# Side-chain chemistry at a nanobody interface with HspQ

This site on the heat shock protein HspQ from Motilimonas poses a mixed chemical problem. A binder must pair with the exposed backbone of a strand, cover aromatic and aliphatic side chains, and replace the water around neighboring polar and charged groups.

Target sequence: MTHCKFHMGQLVEHQVHGYRGVIYGVDAAFNLAEQQYQHLLSSGENIMQPWYLVMVDDSNKLAYIAESNLLESDDHEHIRHPMLAYVFAHFNGERYFLNESIH

Starting nanobody: QVQLVESGGGLVQAGDSLRLSCAASGLTISDYTMGWFRQAPGREREFVASISWSGDTTYGTDSVKGRFAISRDNAKNTMYLQMNSLKPEDTAVYYCAAFRWEDAYTIDLYWGQGTQVTVSS

Computed backbone of the complex, before any changes:
């Protein structure tokens, strides 16, 4: 059983690179198919933790980040990202909430 | 800002060929793994093909392998998908994607807005 530390709509900070973002997807283990992944899969440990899809603040970048590289963000400012309104309906000052019309 | 712009979609008949293009700006495609994904109405987005920074190619399903060929032209900063022997089942919006490892625990991702391919029987 994999315990996911972070949730949809949660604000996070990248532990190494320092940028903020919002979680818009959660995988219990690494789940992107690609030939480059197979070269990295030999180190096993990285793929067995949760991985998160993140909209990176003040950019059009998306990132797929292992749980070990994320911290909860103490900065609760809104996220600026062009895809944000496609996924989330509103922000309550702490986290984002999904758009119900998506599901 | 990074932009990936797909083109080359359209309406064709079964058995026809199409070539899709993905023109990139704000990134250099030779630094990324480039990929094609597709999404038909009511279905989840599906992996079609990718080409790594070193030129290694991967295809999603057996039905695509042998009919579709991914390639790139680094000088034009453009990736292609040659689609032969098209079938109605290939009808979808086709998306270009770029990704690379930022570090051992982080992958950067960019998506295009998609191009429609419709194959009539």
């Amino acid at each position: 059983m994999t315990h996911c530390k972070f949730h949809m709509g949660q604000l996070v900070e990248h532990q190494v690179h320092g940028y903020r973002g919002v979680i818009y997807g959660v995988d219990a283990a690494f789940n992107l198919a690609e030939q480059q992944y197979q070269h990295l899969l030999s180190s096993g440990e990285n793929i067995m933790q949760p991985w998160y899809l993140v909209m990176v603040d003040d950019s059009n970048k998306l990132a797929y980040i292992a749980e070990s590289n994320l911290l909860e963000s103490d900065d609760h400012e809104h996220i600026r990202h062009p895809m944000l309104a496609y996924v989330f309906a509103h922000f309550n000052g702490e986290r984002y909430f999904l758009n119900e019309s998506i599901h | 800002q990074v932009q990936l712009v797909e083109s080359g979609g359209g309406l064709v008949q079964a058995g026809d060929s199409l070539r899709l293009s993905c023109a990139a700006s704000g990134l250099t495609i030779s630094d990324y793994t480039m990929g094609w994904f597709r999404q038909a109405p009511g279905r989840e987005r599906e992996f079609v093909a990718s080409i790594s920074w070193s030129g290694d190619t991967t295809y999603g399903t057996d039905s695509v392998k042998g009919r579709f060929a991914i390639s790139r032209d680094n000088a034009k900063n453009t990736m292609y998908l040659q689609m032969n022997s098209l079938k109605p089942e290939d009808t979808a919006v086709y998306y270009c994607a770029a990704f690379r490892w930022e570090d051992a625990y982080t992958i950067d991702l960019y998506w295009g807005q998609g191009t429609q391919v419709t194959v009539s029987s």

All structures and binding outcomes here are predictions, unsupported by experimental measurement. Numbering is sequential along each chain and follows no antibody scheme.

The starting nanobody engages the target mainly through its third hypervariable loop, CDR3, whose residues 105, 107 and 109 form backbone hydrogen bonds with target Ala66, Tyr64 and Leu62. Each mutant is made from the current lead, the best binder so far.

## Y105V

Binder Tyr105 packs against target Asn46, Ala66 and Asn69 and hydrogen-bonds to Asn46. Weaker binding is computed for Y105V, and the starting design remains the lead. The mutant has no reliable pose; valine's branching close to the backbone may fit poorly here.

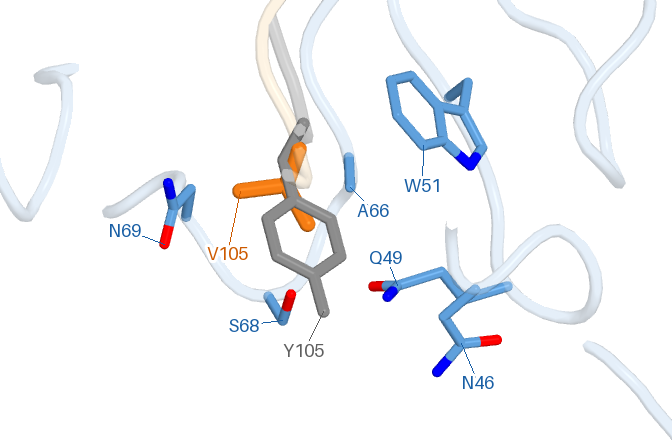
Y105V near target Asn46, Ala66 and Asn69, with the old side chain gray, the new one orange and target residues blue. Dashes in these pictures mark polar contacts in a single prediction; some don't hold up in repeat predictions, and the text doesn't count them.

## S50H and L109I

Binder Ser50, in CDR2, has no persistent contact, while Leu109 lies against target Leu62. S50H with L109I makes predicted binding stronger, and both are carried forward. His50 packs against and hydrogen-bonds to target His39, and Ile109 preserves leucine's contacts. Histidine's longer reach is a plausible cause, although neither mutation is tested alone.

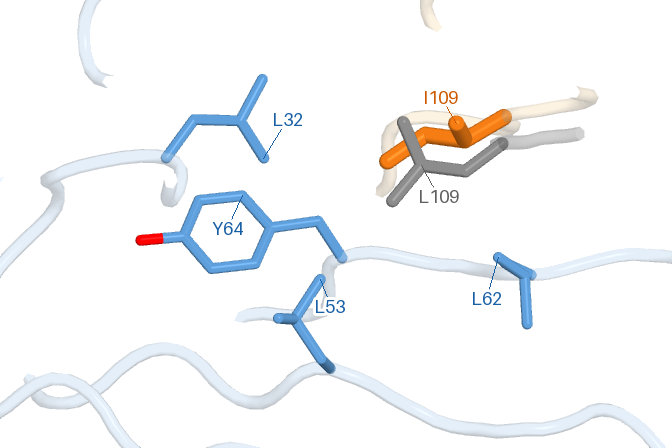
L109I beside target Leu53, Leu62 and Tyr64.

## T106G and Y110R

Binder Thr106 hydrogen-bonds to target His14, and Tyr110 rests on target Asn60 and Lys61. T106G with Y110R is predicted to be highly unfavorable for binding. No dependable pose emerges. Glycine removes a hydroxyl and may loosen the loop, while arginine may repel Lys61.

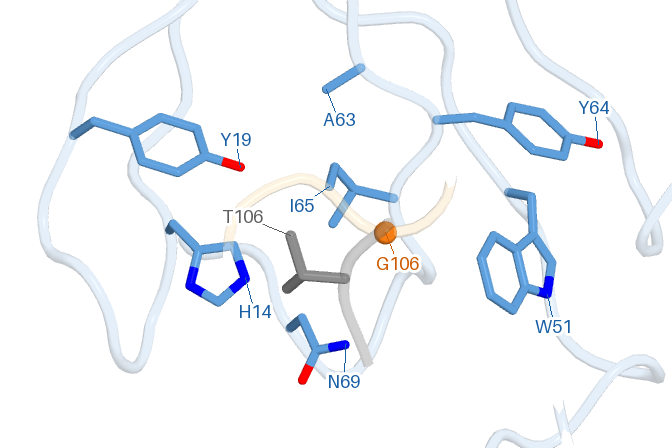
T106G among target His14, Ile65 and Asn69.

## I107F

Binder Ile107 packs against target Phe30 and Tyr64. I107F seems to diminish modelled affinity greatly. The mutant cannot be placed with confidence, perhaps because a rigid ring is too large for the space beside the paired backbones.

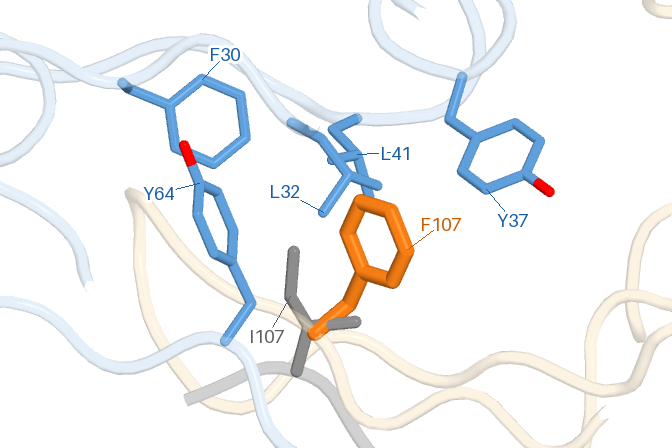
I107F laid onto the lead's pose, near target Phe30, Tyr37 and Tyr64.

## T106W and Y110Q

T106W and Y110Q replace the binder's hydrogen-bond partner for target His14 and its ring over Asn60 and Lys61. Much weaker binding is computed. The pose is uncertain, and either tryptophan's bulk or the lost tyrosine packing could be responsible.

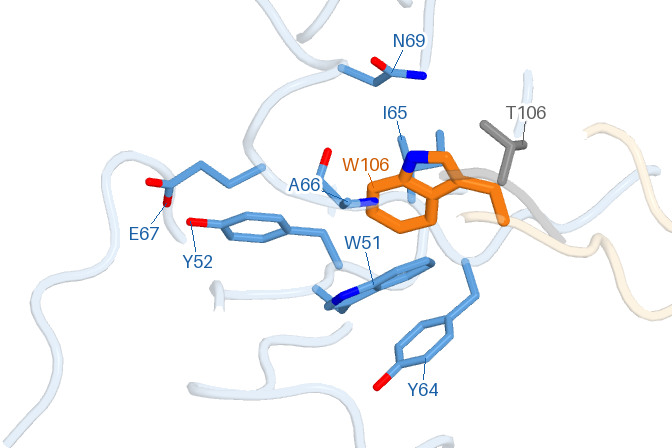
T106W laid onto the lead's pose, near target Trp51, Ile65 and Asn69.

## D103Y

In the current lead, Asp103 hydrogen-bonds to target His17. D103Y makes predicted binding far weaker. No trustworthy arrangement is found; a large phenol probably cannot stand in for a compact carboxylate.

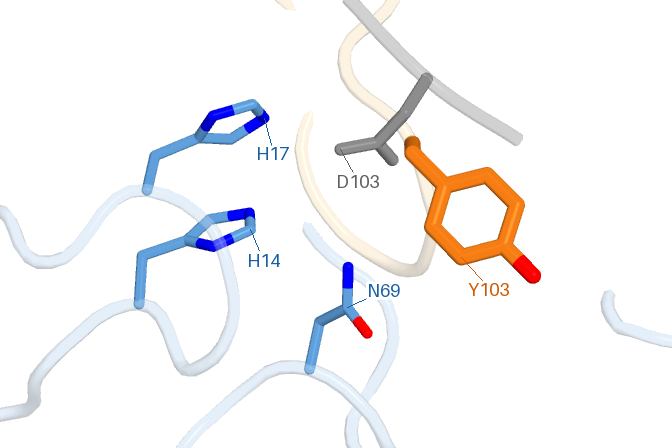
D103Y laid onto the lead's pose, near target His14, His17 and Asn69.

## D108V

Binder Asp108 packs against target Lys61 and forms a salt bridge with it. D108V is predicted to be favorable for binding and joins the lead. Valine retains the packing, while binder Glu102 takes up the salt bridge and gains packing and a hydrogen bond with target Tyr19. The two acids may have been competing for one lysine.

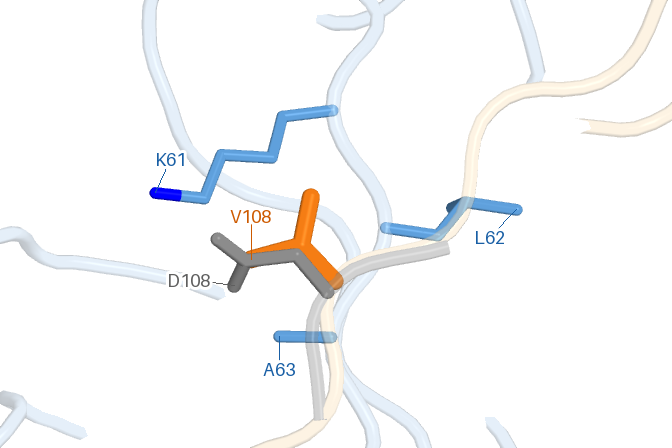
D108V beside target Lys61, Leu62 and Ala63.

## Y105Q

Binder Tyr105 lies against target Asn46, Ala66 and Asn69. Y105Q seems to leave computed affinity essentially intact, and the lead keeps tyrosine. Glutamine preserves the backbone pairing and hydrogen-bonds to target Gln49, Ser68 and Asn69. These bonds may merely offset the displaced water and the lost Asn46 packing.

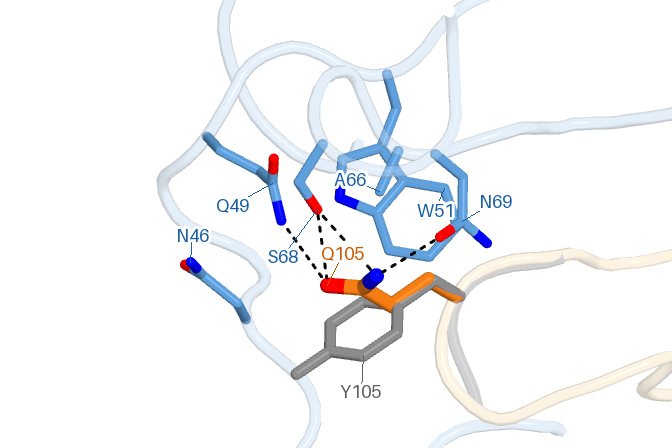
Y105Q among target Gln49, Ser68 and Asn69.

## D103T

Binder Asp103 now hydrogen-bonds to both His17 and Asn69 of the target. The calculation gives weaker binding for D103T. Threonine keeps only the Asn69 bond, suggesting that one hydroxyl cannot span both partners as a carboxylate does.

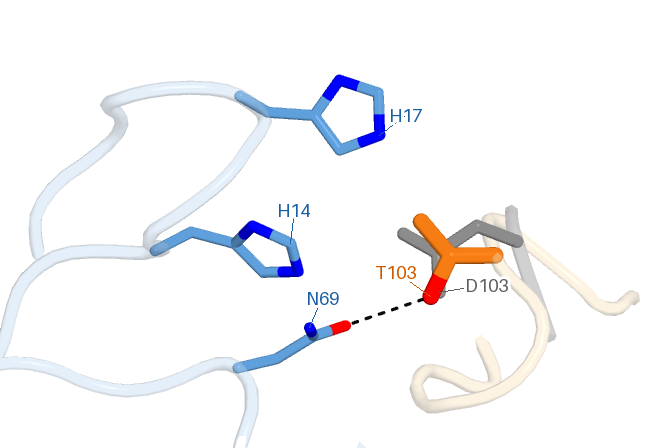
D103T near target His17 and Asn69.

## Y105E and Y110V

Binder Tyr105 contacts target Asn46, Ala66 and Asn69, and Tyr110 covers target Asn60 and Lys61. Y105E with Y110V makes modelled binding weaker. Glu105 hydrogen-bonds to target Gln49 and Ser68, but Val110 makes no lasting contact. Lys61 gains packing from binder Val2 yet loses its Glu102 salt bridge and Val108 packing, losses that may outweigh the gains.

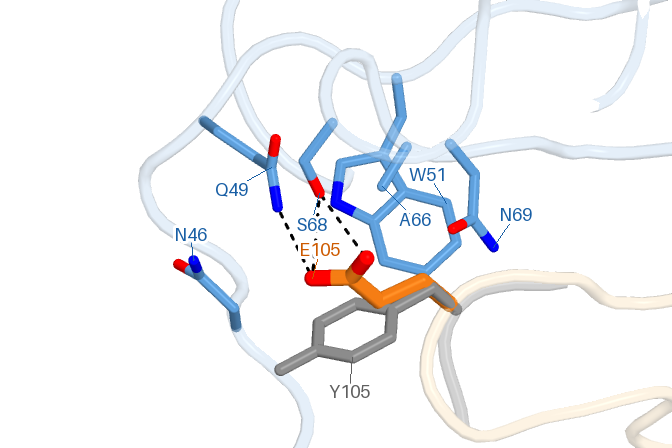
Y105E near target Gln49, Ala66 and Ser68.

## T58Q

Binder Thr58, in CDR2, only grazes target Gln38. T58Q is predicted to be about neutral for binding and is not retained. Glutamine reaches target Gln35, but this peripheral contact probably buries too little surface to matter.

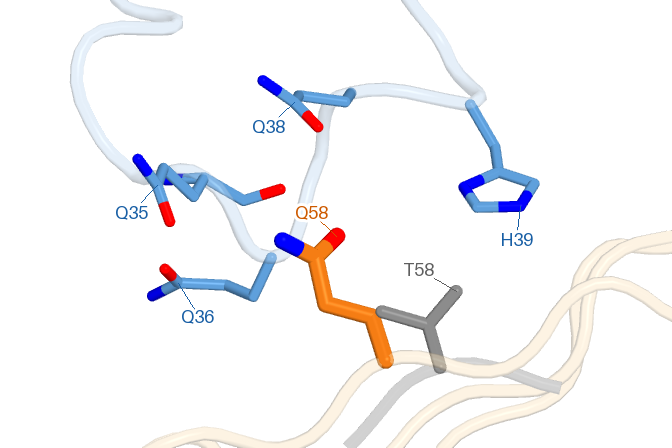
T58Q near target Gln35 and Gln38.

## T106Y

In the current lead, Thr106 hydrogen-bonds to target His14 and Asn69. T106Y seems to diminish predicted affinity sharply. No reliable pose results; tyrosine also carries a hydroxyl, but presumably too far from the backbone to serve the same partners.

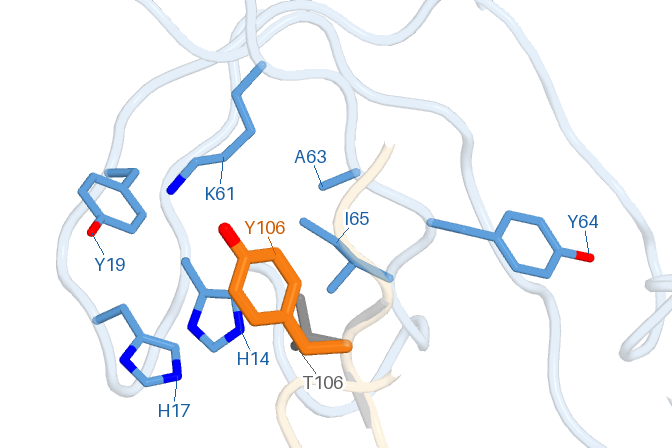
T106Y among target His14, Tyr19 and Ile65.

## W101F and T106D

Binder Trp101 packs against target Leu40 and Trp51, while Thr106 links target His14 and Asn69. Weaker binding is computed for W101F with T106D. Phe101 contacts target Tyr37 and Leu40, and Asp106 keeps His14 but exchanges Asn69 for target Tyr19 and Lys61. The nanobody shifts and its framework contacts rearrange, so the new interactions may come at the expense of overall fit.

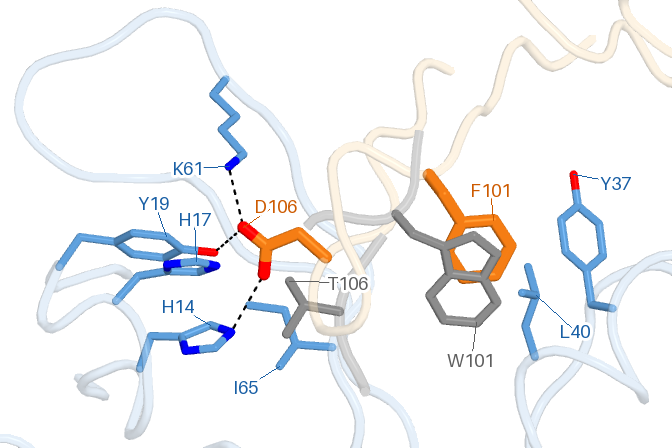
W101F and T106D with target His14, Tyr19, Tyr37, Leu40 and Lys61.

## Y110E

Binder Tyr110 rests on target Asn60 and Lys61. Y110E makes expected binding much weaker. Glutamate scarcely reaches Lys61, despite its complementary charge. Binder Trp111 gains contact with target Leu62, but the binder loses its Glu102 salt bridge and framework contacts with target Asn60 and Gln36. The ring probably helps to organize this part of the interface.

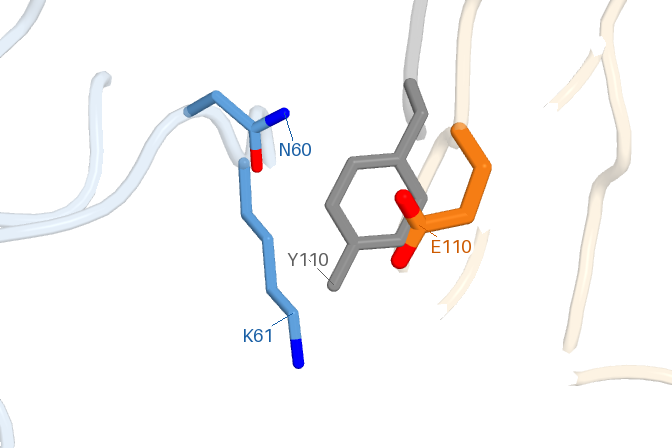
Y110E beside target Asn60 and Lys61.

## E102S

Binder Glu102 packs against target His17 and Tyr19, hydrogen-bonds to Tyr19 and pairs with the charge of Lys61. E102S is unfavorable for binding in the model. Serine only brushes His17, apparently lacking the length and charge to hold these partners.

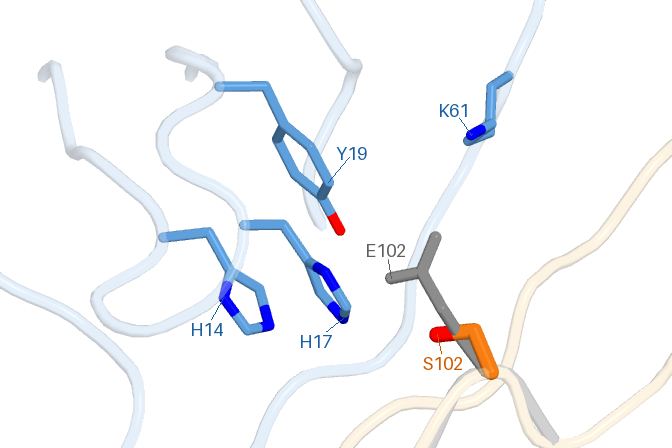
E102S near target His17, Tyr19 and Lys61.

## W101K and Y105N

Binder Trp101 contacts target Leu40 and Trp51, and Tyr105 contacts target Asn46, Ala66 and Asn69. W101K with Y105N seems to enhance predicted affinity, and this mutant becomes the current lead. Lys101 still packs against Leu40 and adds a salt bridge to target Glu45. Asn105 retains only the Ala66 contacts, and binder Phe47 leaves target Gln36. The new charge pair may explain the gain, but the two mutations are not separated.

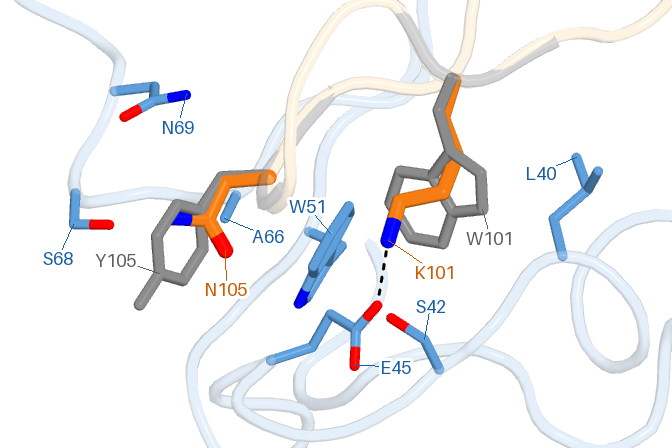
W101K and Y105N with target Leu40, Glu45, Trp51 and Ala66.

## N105D

Binder Asn105 packs against target Ala66 and pairs with its backbone. Computed binding is weaker for N105D. The contacts are unchanged and do not explain the result, although negative charge near target Glu45 could be costly.

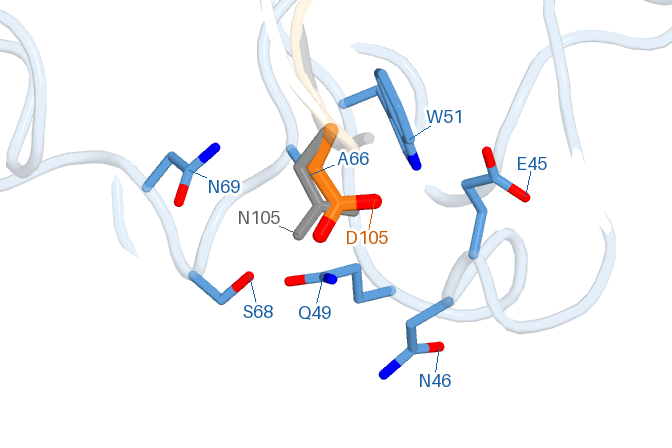
N105D near target Glu45, Asn46 and Ala66.

## D103S and T106A

Binder Asp103 and Thr106 hydrogen-bond to target His17 and His14, respectively, and both to Asn69. D103S with T106A makes predicted binding far weaker. Neither new residue holds a contact, the pose moves, and the Glu45 salt bridge and Ala66 backbone bond to the target disappear. The original pair probably anchors the loop.

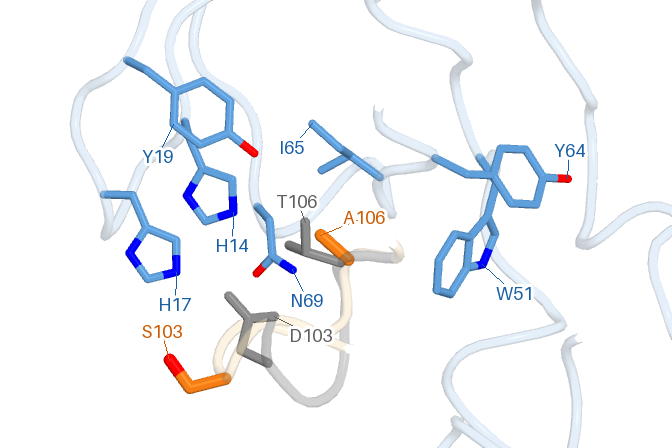
D103S and T106A near target His14, His17 and Asn69.

## T106I

T106I removes the binder hydroxyl that links target His14 and Asn69. It is predicted to be strongly unfavorable for binding. Isoleucine packs against target His14 and Ile65 without hydrogen bonding, and binder Glu102 loses target His17 and Tyr19. Threonine's branched shape thus appears insufficient without its hydroxyl and small size.

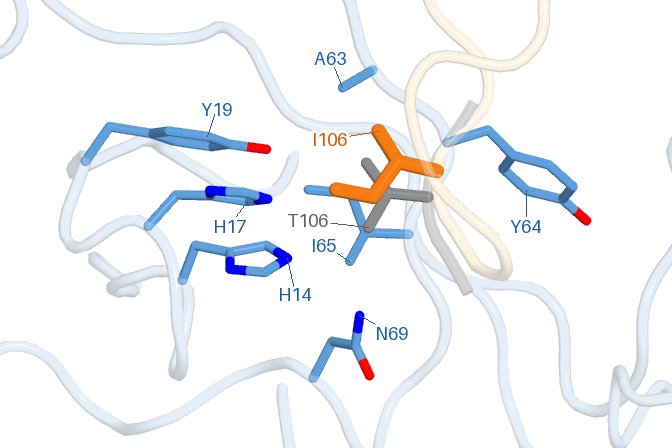
T106I among target His14, Ile65 and Asn69.

## What HspQ asks of a binder

The best design carries S50H, W101K, Y105N, D108V and L109I. It is predicted to bind far better than the start, with a confidently modelled interface.

Final sequence: QVQLVESGGGLVQAGDSLRLSCAASGLTISDYTMGWFRQAPGREREFVAHISWSGDTTYGTDSVKGRFAISRDNAKNTMYLQMNSLKPEDTAVYYCAAFRKEDANTIVIYWGQGTQVTVSS

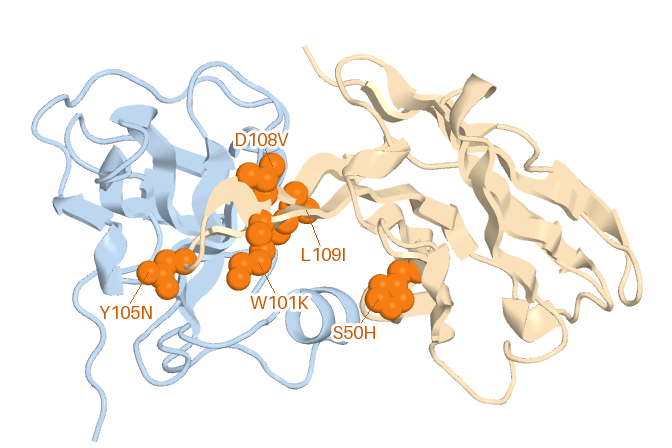
The final complex, with the target pale blue, the binder pale orange and side chains that differ from the start as orange spheres.

The predictions favor a CDR3 that pairs with the target strand through positions 105, 107 and 109, with isoleucines at 107 and 109 covering the hydrophobic surface around target Phe30, Leu62 and Tyr64. They favor the short polar Asp103 and Thr106 against target His14, His17 and Asn69. Target Lys61 is best served by binder Glu102 for charge, with Val108 and Tyr110 for packing. Binder His50 against target His39, and Lys101 against target Leu40 and Glu45, are also favored, though only on the evidence of double mutants. Position 105 accommodates tyrosine or a neutral amide.

The predictions disfavor aromatic rings at binder positions 103, 106 and 107, every tested replacement of Thr106, shortening Glu102 to serine, valine or aspartate at 105, and an acid at 108 or 110. An opposite charge nearby on the target is not enough to justify a charged side chain, which must also fit the surrounding packing and hydrogen bonds.